Designing an antibody Fv against a Flavobacteriales nuclear pore complex subunit

This site on a nuclear pore complex subunit from Flavobacteriales poses a problem of mixed chemistry. Made mostly of loops, it sets acidic and basic side chains among a few hydrophobic ones. A binder must pair with both kinds of charge and cover the nonpolar patches without stranding polar groups away from water. All structures and binding outcomes here are computational estimates, and none has been measured.

Target sequence: MQKLFIQGSKITPEISGDPESGQIQIIGRSIPENATGFYKPLLDWINSYKKEPNSKTQLSFHLDYLNSISQKIIYDILEQMVEVNSKSELIVLWKYDEDDEEILDEGKVFKSRFDLDFQLVEVPDN

Starting design: VH: EVQLVQSGAEVKKPGDSLKISCKGSGYTFTSYDMGWVRQKPGKGLEWMGIIFVRQNVIRYSPSSLGQVSISVDKSISTAYLQWSSLKASDTAMYYCAREITGDPNARVAGVYLYWGQGTLVTVSS VL: QSVLTQPPSVSAAPGQKVTISCSGSNSNPDRVVFSWYQQLPETAPKLLIYENNKRPSGIPDRFSGSKSGTSATLGITGLQTGDEADYYCGTVLLYRTRLVFGTGTKVTVL

Structure prediction before any mutation:
């Protein structure tokens, strides 16, 4: 299974996935004009990964903004990751910048919706 | 030719409301994002925030969040900066600035090529 | 909040070279992107350098930018009396919207 890399932009996050390390990262901001098209490669990759996941998987988000369609897609990502959690260890990191109450609150909503090891992680603003 | 033309200087008292404008021309207004930058008397530049014009998404600096409102009226190609209650510390020159590229796939945001002439806001008792 | 430190002032005779440093970002060096702005007296800022070392159209090549880790340098060669201005670096992180300006440097032409 190959590594995933999607270069970020002004309106779409950088996405990486490494099946050998079990590291999946989504970094930037998510206000895509075509959210389904942008996220399809990630969702397809996760669909393949979840069949034989690494013994330990870390899914991390570090977003400074996400629109309502992106919230729905993150929900779908987390639903697929429940299958990973049933097969091996999964940790979800929801990173937020210091004083970013909006992103923190979004993380709390996702944390409350899923029975996962979902950690809210403050990142210092350097 | 790209131009950003700002509203005229304002002299206000603490507690006054104010809305200043920045009209863009010579380009497709909704294709480019707009930032606001302030400069207090004798001080340096301070970024206040940006509006992603097409998406109508606003991001503020920590010092501007909850203190000022950024908005646009797409029908007249105009961006706004608005206070509900001015303070003496709001005395500054305010610039609007357009990002260098309208490419939504660009990797970098926060590079400002075109600038308005500035709006001086003076808030004193 | 990060502070980008610049020297308060630099000076040189016409025709000489000056350099202006910009430092103090604690961000990931692979994700830090620099820009430089010139502010002539009583005018709006003007973009000189973006994406560390690129010049927009109309900026002469005697203005140059470079990046080393989380620090940047603006170079001005062939100094002219019209270059007497304040100069600001600016940083963004890739995929983030926040711009942080440096403390500013006054260039004086002797």
């Amino acid at each position: 299974m190959q590594k995933l890399f999607i270069q970020g932009s002004k309106i779409t996050p950088e996405i990486s996935g490494d099946p050998e390390s079990g590291q999946i990262q989504i970094i930037g901001r998510s206000i895509p004009e075509n959210a389904t098209g942008f996220y399809k490669p990630l969702l397809d990759w996760i669909n393949s990964y979840k069949k034989e996941p690494n013994s330990k998987t870390q899914l991390s988000f570090h977003l400074d903004y996400l629109n309502s369609i992106s919230q729905k897609i993150i929900y779908d990502i987390l639903e697929q990751m429940v299958e990973v959690n049933s097969k091996s260890e999964l940790i979800v990191l929801w990173k937020y910048d210091e004083d970013d109450e909006e992103i923190l609150d979004e993380g709390k909503v996702f944390k409350s919706r899923f029975d996962l090891d979902f950690q809210l992680v403050e990142v210092p603003d350097n | 030719e790209v131009q950003l033309v700002q509203s005229g200087a304002e002299v206000k008292k603490p507690g006054d409301s104010l809305k200043i404008s920045c009209k863009g021309s010579g380009y497709t207004f909704t294709s480019y994002d707009m930032g606001w930058v302030r400069q207090k008397p004798g001080k340096g530049l301070e970024w206040m925030g940006i509006i992603f014009v097409r998406q109508n998404v606003i991001r503020y600096s920590p010092s501007s969040l909850g203190q000022v409102s950024i908005s646009v009226d797409k029908s007249i190609s105009t961006a706004y900066l608005q206070w509900s209650s001015l303070k003496a510390s709001d005395t500054a020159m305010y610039y609007c600035a357009r990002e260098i590229t309208g490419d939504p796939n660009a990797r970098v945001a926060g590079v400002y090529l075109y600038w308005g002439q500035g709006t001086l806001v003076t808030v004193s008792s | 909040q990060s502070v980008l430190t610049q020297p308060p002032s630099v000076s040189a005779a016409p025709g000489q070279k000056v350099t202006i440093s910009c430092s103090g970002s604690n961000s990931n060096p692979d994700r830090v992107v620099f820009s430089w702005y010139q502010q002539l007296p009583e005018t709006a800022p003007k973009l000189l350098i973006y994406e560390n070392n690129k010049r927009p159209s109309g900026i002469p090549d005697r203005f140059s930018g470079s990046k080393s880790g989380t620090s940047a340098t603006l170079g001005i060669t062939g100094l002219q009396t019209g270059d007497e201005a304040d100069y600001y670096c600016g940083t963004v992180l890739l995929y983030r919207t926040r711009l942080v300006f440096g403390t500013g440097t006054k260039v004086t032409v002797l």

Numbering runs sequentially along each chain and follows no antibody scheme. Binder residues are marked VH or VL, and unmarked residues belong to the target. Each variant is built on the best design so far, called the current lead, and compared with it. The starting design is the first lead.

1. Changing VH asparagine 105 to tyrosine, VL tyrosine 95 to glutamine and VL arginine 96 to lysine appears beneficial to predicted binding. In CDR-H3, VH Asn105 only grazes the target, whereas the tyrosine ring lies against Ser9 and Ile11. In CDR-L3, VL Gln95 packs on Ile27, giving up the tyrosine's contacts with Gly8, Ser9, Glu14 and Arg29. VL Lys96 keeps the salt bridge to Asp97 and adds one to Asp125. Better packing and charge pairing may both help, but the credit cannot be divided. All three changes are carried forward.

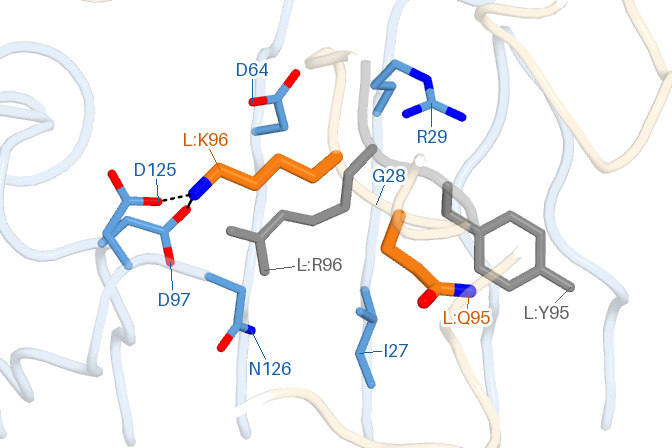
VL tyrosine 95 to glutamine and arginine 96 to lysine near target Ile27, Arg29, Asp97 and Asp125, with old side chains gray, new ones orange and target residues blue. The close-ups each come from a single predicted structure, whose polar contacts are dashed; only those that persist from model to model count as bonds in the text.

2. With VH tyrosine 105 to valine and VL serine 27 to threonine, predicted binding worsens sharply. VH Val105 loses Ile11 and scarcely reaches Ser9, while VL residue 27 only brushes Asn126 in either form. Valine is probably too short to replace the ring, although the two changes are not separated. The current lead stays.

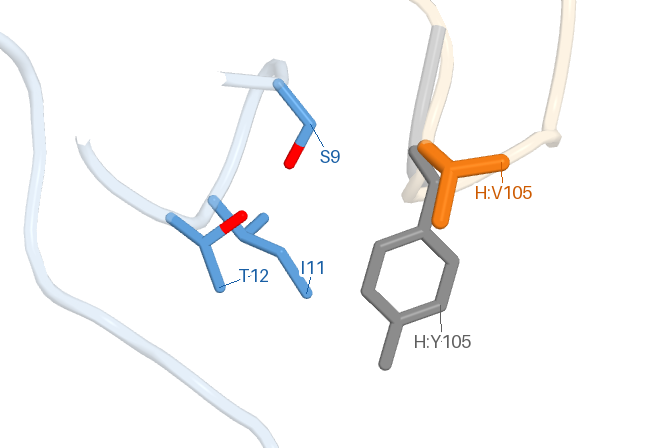
VH tyrosine 105 to valine, with target Ser9, Ile11 and Thr12.

3. If VL arginine 98 is changed to lysine, binding is expected to stay about the same. Both side chains form a salt bridge with Asp125, which suggests that either positive group serves at this CDR-L3 position. The current lead keeps its arginine.

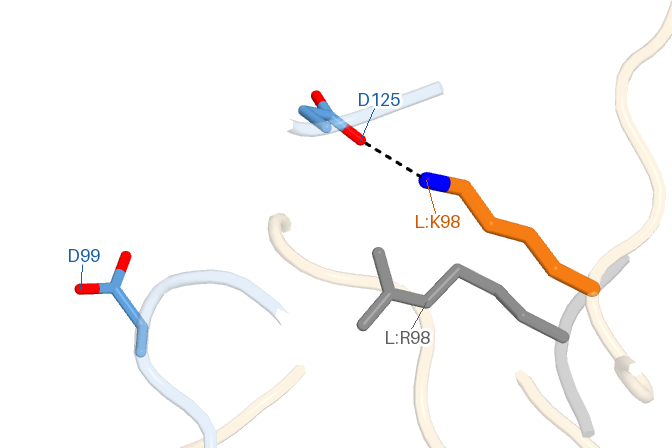
VL arginine 98 to lysine, with target Asp99 and Asp125.

4. According to the prediction, the variant with VL glutamine 95 to tyrosine and VL arginine 98 to lysine binds much as the current lead does. VL Tyr95 packs on Gly8 and Glu14 in place of Ile27, and VL Lys98 still pairs with Asp125, though VL Lys96 no longer does. Since the change at VL 98 is neutral alone, the tyrosine seems to be an even trade here. Neither change is kept.

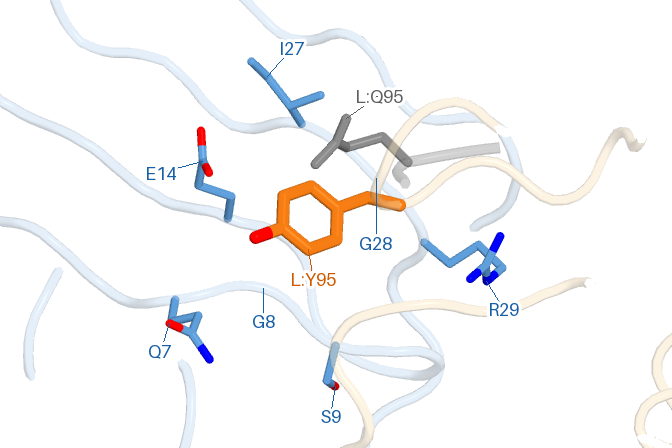
VL glutamine 95 to tyrosine, with target Gly8, Glu14, Ile27 and Arg29.

5. With VH arginine 54 to proline and VH aspartate 103 to leucine, the modelled affinity is far lower than the current lead's. VH Arg54 in CDR-H2 forms a salt bridge with Glu33, whereas proline has no charge and makes no lasting contact. VH residue 103 only skims Lys10 before and after. The lost bridge is a plausible cost, but either change could disturb its own loop. Both are dropped.

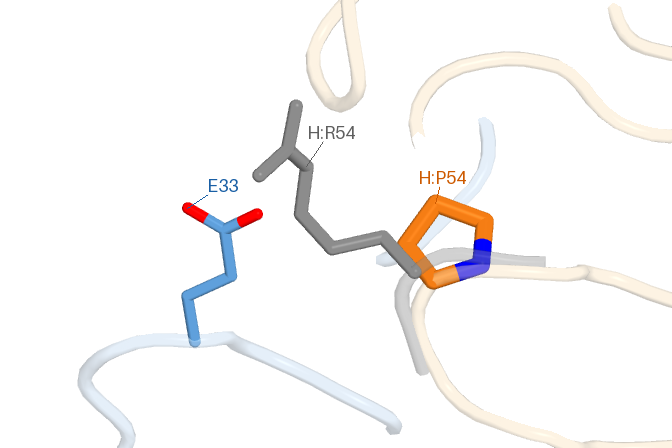
VH arginine 54 to proline, with target Glu33.

6. The changes are VH arginine 107 to glutamate and VL glutamine 95 to tyrosine, and the predicted hold on the target is neither tighter nor looser. VH Arg107 packs on Gln7, while glutamate hydrogen-bonds to it. A neutral amide can partner either charge, which may explain the tolerance. VL Tyr95 again trades Ile27 for Gly8 and Glu14, this time also bonding to Arg29 through its backbone. The current lead stands.

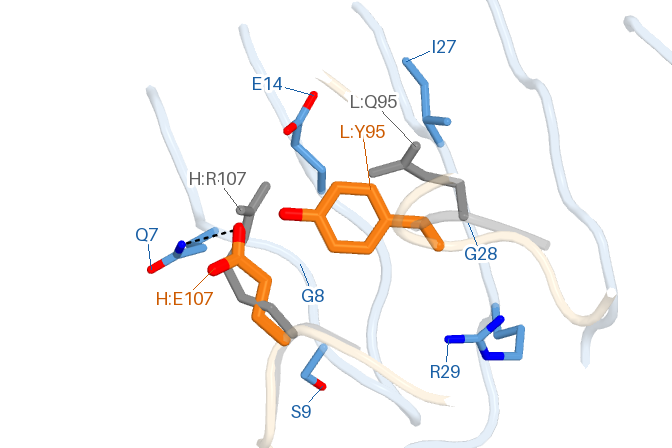
VL glutamine 95 to tyrosine and VH arginine 107 to glutamate, with target Gln7, Gly8, Glu14 and Arg29.

7. Changing VH aspartate 103 to tyrosine appears highly detrimental to predicted binding. The aspartate hardly touches Lys10, and the tyrosine gains packing on Ile11, but nearby VH Tyr105 loses Ser9. Aspartate may help shape CDR-H3 or offer a favorable charge near Lys10. That would also fit the leucine in variant 5, so the loss there cannot be pinned on the proline. The aspartate stays.

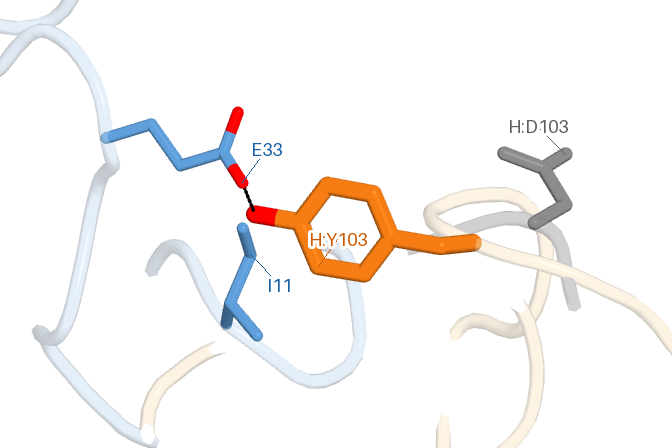
VH aspartate 103 to tyrosine, with target Ile11 and Glu33.

8. With VL glutamine 95 to lysine, computed binding worsens. The lysine keeps the packing on Ile27 and adds both packing and a salt bridge with Glu14, so the contacts do not explain the result. Perhaps a positive charge is costly to strip of water here, close to Arg29, where neutral glutamine and tyrosine are both accepted. The change is discarded.

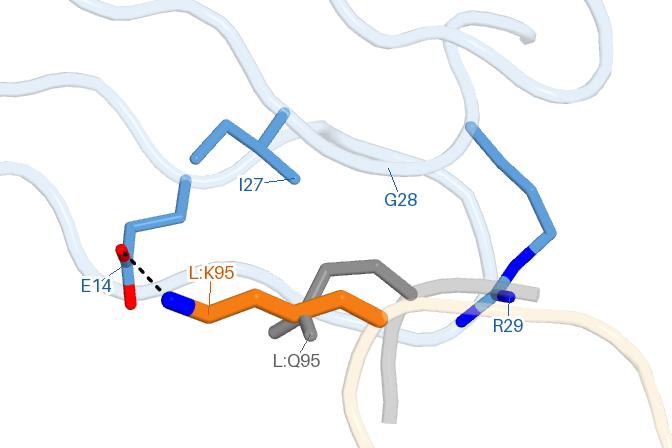
VL glutamine 95 to lysine, with target Glu14, Ile27 and Arg29.

9. If VH arginine 59 is changed to methionine, VH alanine 109 to arginine and VL leucine 94 to arginine, binding is expected to weaken greatly. The variant cannot be placed reliably on the target, so its contacts are unknown. In the current lead, VH Arg59 forms a salt bridge with Asp64, hydrogen-bonds to its backbone and packs on Tyr65. Methionine cannot supply those polar bonds. The new arginines replace residues that touch Lys10 (VH Ala109) and Arg29 (VL Leu94), so repulsion is also possible. None is carried forward.

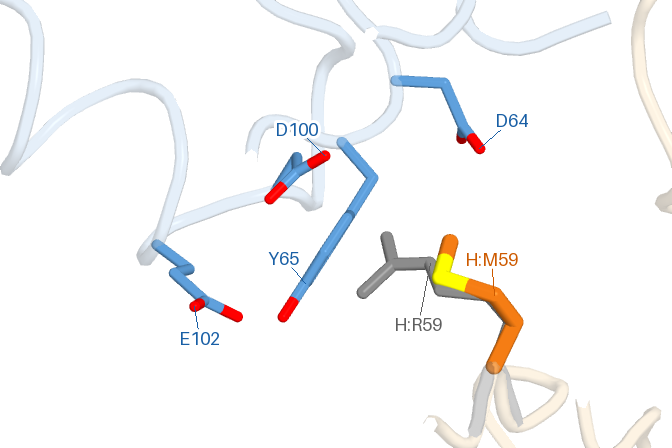
VH arginine 59 to methionine, laid onto the earlier design's pose, with target Asp64, Tyr65, Asp100 and Glu102.

10. According to the prediction, the variant with VH glutamine 55 to lysine and VL leucine 93 to valine binds worse than the current lead. VH Gln55 packs on Ile31 and hydrogen-bonds to Glu33, while lysine makes only glancing contact despite its complementary charge. VL Val93 loses the leucine's contact with Asn126, and the salt bridges to Asp64 and Asp97 also go. Any of these losses could contribute, and both changes are set aside.

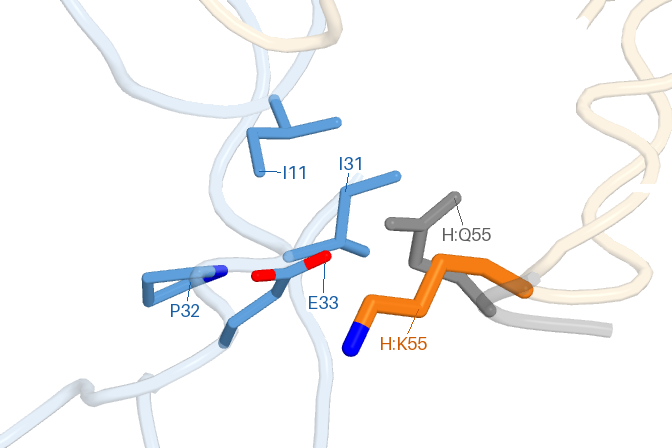
VH glutamine 55 to lysine, with target Ile31, Pro32 and Glu33.

11. With VH alanine 109 to threonine, the modelled affinity is higher than the current lead's. Both residues pack on Lys10 from CDR-H3. Elsewhere, VH Phe52 gains packing on Arg29 and VH Arg59 on Asp64, though variant 10 shows those gains too. Threonine, a little larger and still uncharged, may simply fit the lysine more snugly. This variant becomes the current lead.

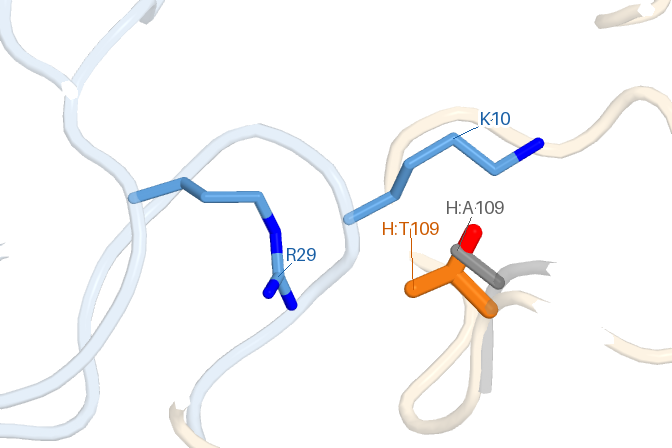
VH alanine 109 to threonine, with target Lys10 and Arg29.

12. The change is VL leucine 94 to tryptophan, and the predicted hold on the target is looser. The backbone hydrogen bond to Arg29 survives, and the indole adds packing on Gly8 and Glu14. The contacts give no reason for the decline, though a large ring might crowd the loop or shield Glu14 from water. The leucine is retained.

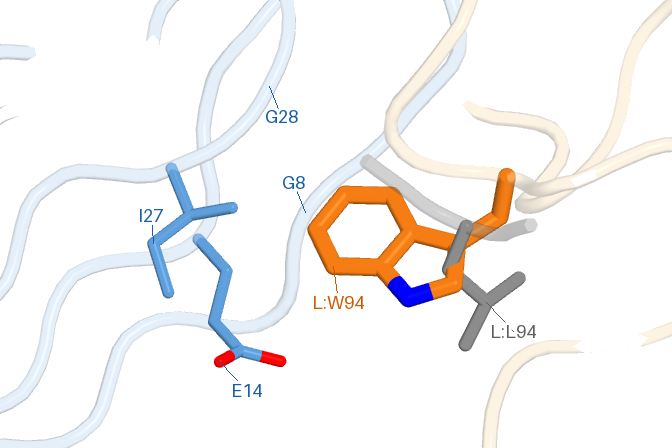
VL leucine 94 to tryptophan, with target Gly8, Glu14, Ile27 and Gly28.

13. Changing VH alanine 106 to glutamate, VL lysine 96 to asparagine and VL threonine 97 to arginine appears very damaging to predicted binding. No dependable model of the complex emerges. In the current lead, VH Ala106 bonds backbone to backbone with Lys10, VL Lys96 pairs with Asp125, and VL Thr97 hydrogen-bonds to Arg29 and Asp64. Losing a charge and enlarging two small, closely engaged residues could each be harmful. The current lead is unchanged.

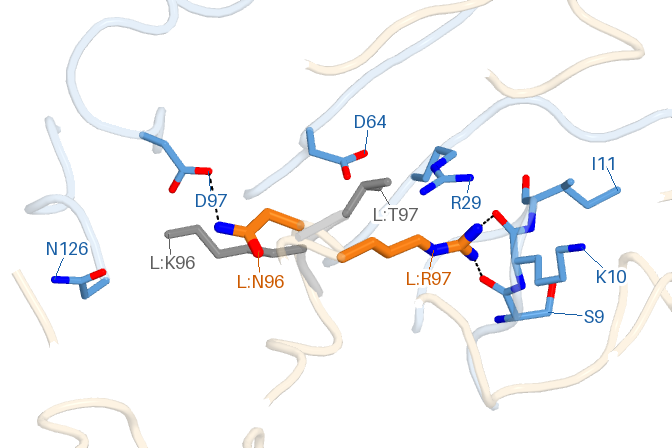
VL threonine 97 to arginine and lysine 96 to asparagine, with target Arg29, Asp64 and Asp97.

14. With VL leucine 93 to aspartate and VL glutamine 95 to tyrosine, predicted binding improves. VL residue 93 has no persistent contact in either form here. VL Tyr95 keeps Ile27, adds packing on Glu14 and Gly28, and hydrogen-bonds to Glu14 and, through its backbone, Arg29. This apparently outweighs losing the VL Arg31 bridge to Glu14 and the VL Lys96 bond to Arg29. Tyrosine brings no gain in variants 4 and 6, so its better seating may depend on VL Asp93 or VH Thr109. Both changes enter the current lead.

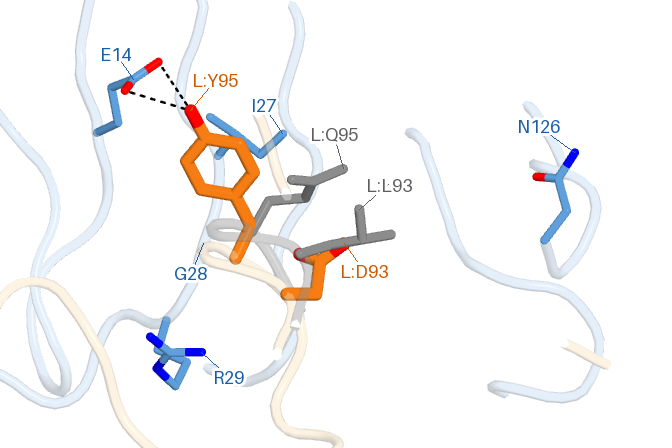
VL glutamine 95 to tyrosine and leucine 93 to aspartate, with target Glu14, Ile27, Gly28 and Arg29.

15. If VH valine 108 is changed to proline and VL asparagine 26 to aspartate, binding is expected to weaken severely. The valine only brushes Lys10, and proline packs on Ser9 and Arg29. However, VH Tyr105 loses Ser9, VH Val57 loses Ile31, and VH Arg59 loses its bridge to Asp64. VL residue 26 stays at the fringe by Asn126. Proline may distort CDR-H3, though the added negative charge could also matter. Neither change is adopted.

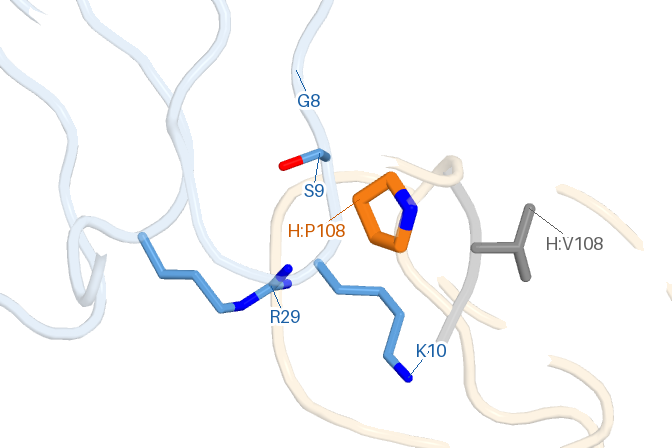
VH valine 108 to proline, with target Ser9, Lys10 and Arg29.

16. According to the prediction, the variant with VH glutamate 99 to tyrosine, VH arginine 107 to lysine and VL asparagine 26 to proline binds far worse than the current lead. Its placement is too uncertain to give contacts. VH Glu99 normally forms a salt bridge with Lys10, which tyrosine cannot do. That is the likeliest cost, since VH 107 tolerates glutamate in variant 6, but proline could also bend CDR-L1. The current lead stays.

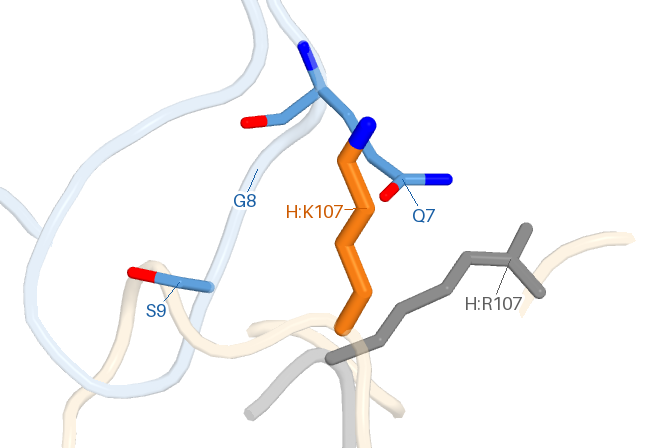
VH arginine 107 to lysine, laid onto the earlier design's pose, with target Gln7, Gly8 and Ser9.

The best design overall is variant 14, which has a confidently modelled interface and is predicted to bind far better than the start. It carries VH Tyr105, VH Thr109, VL Asp93 and VL Lys96, with VL Tyr95 restored.

Final design: VH: EVQLVQSGAEVKKPGDSLKISCKGSGYTFTSYDMGWVRQKPGKGLEWMGIIFVRQNVIRYSPSSLGQVSISVDKSISTAYLQWSSLKASDTAMYYCAREITGDPYARVTGVYLYWGQGTLVTVSS VL: QSVLTQPPSVSAAPGQKVTISCSGSNSNPDRVVFSWYQQLPETAPKLLIYENNKRPSGIPDRFSGSKSGTSATLGITGLQTGDEADYYCGTVDLYKTRLVFGTGTKVTVL

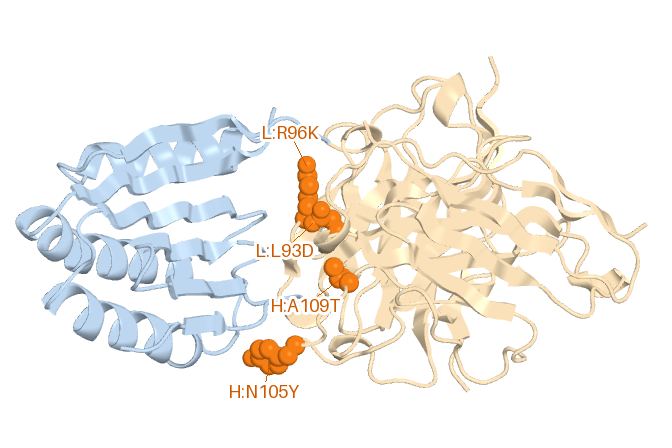
The whole final complex, with the target pale blue, the binder pale orange and side chains that differ from the start as orange spheres.

The predictions favor a binder that surrounds target Lys10, with acids at VH 33 and 99, a backbone bond from VH Ala106 and threonine at VH 109. Next to it, they favor a ring at VH 105 over Ser9 and Ile11, with aspartate kept at VH 103. The target's acids are met by positive side chains: VH Arg54 for Glu33, VH Arg59 for Asp64, VL Lys96 for Asp97 and Asp125, and arginine or lysine at VL 98 for Asp125. VH Phe52, Gln55 and Val57 cover Ile31. Around Arg29, the models prefer uncharged residues: leucine at VL 94, threonine at VL 97 and, alongside VL Asp93, tyrosine at VL 95 reaching Glu14 and Ile27.

The predictions argue against lysine at VL 95, tryptophan at VL 94 and tyrosine at VH 103, even though each adds contacts. Less directly, because those changes come in groups, they discourage removing charged partners, shortening VH 105 and putting new prolines into the binding loops.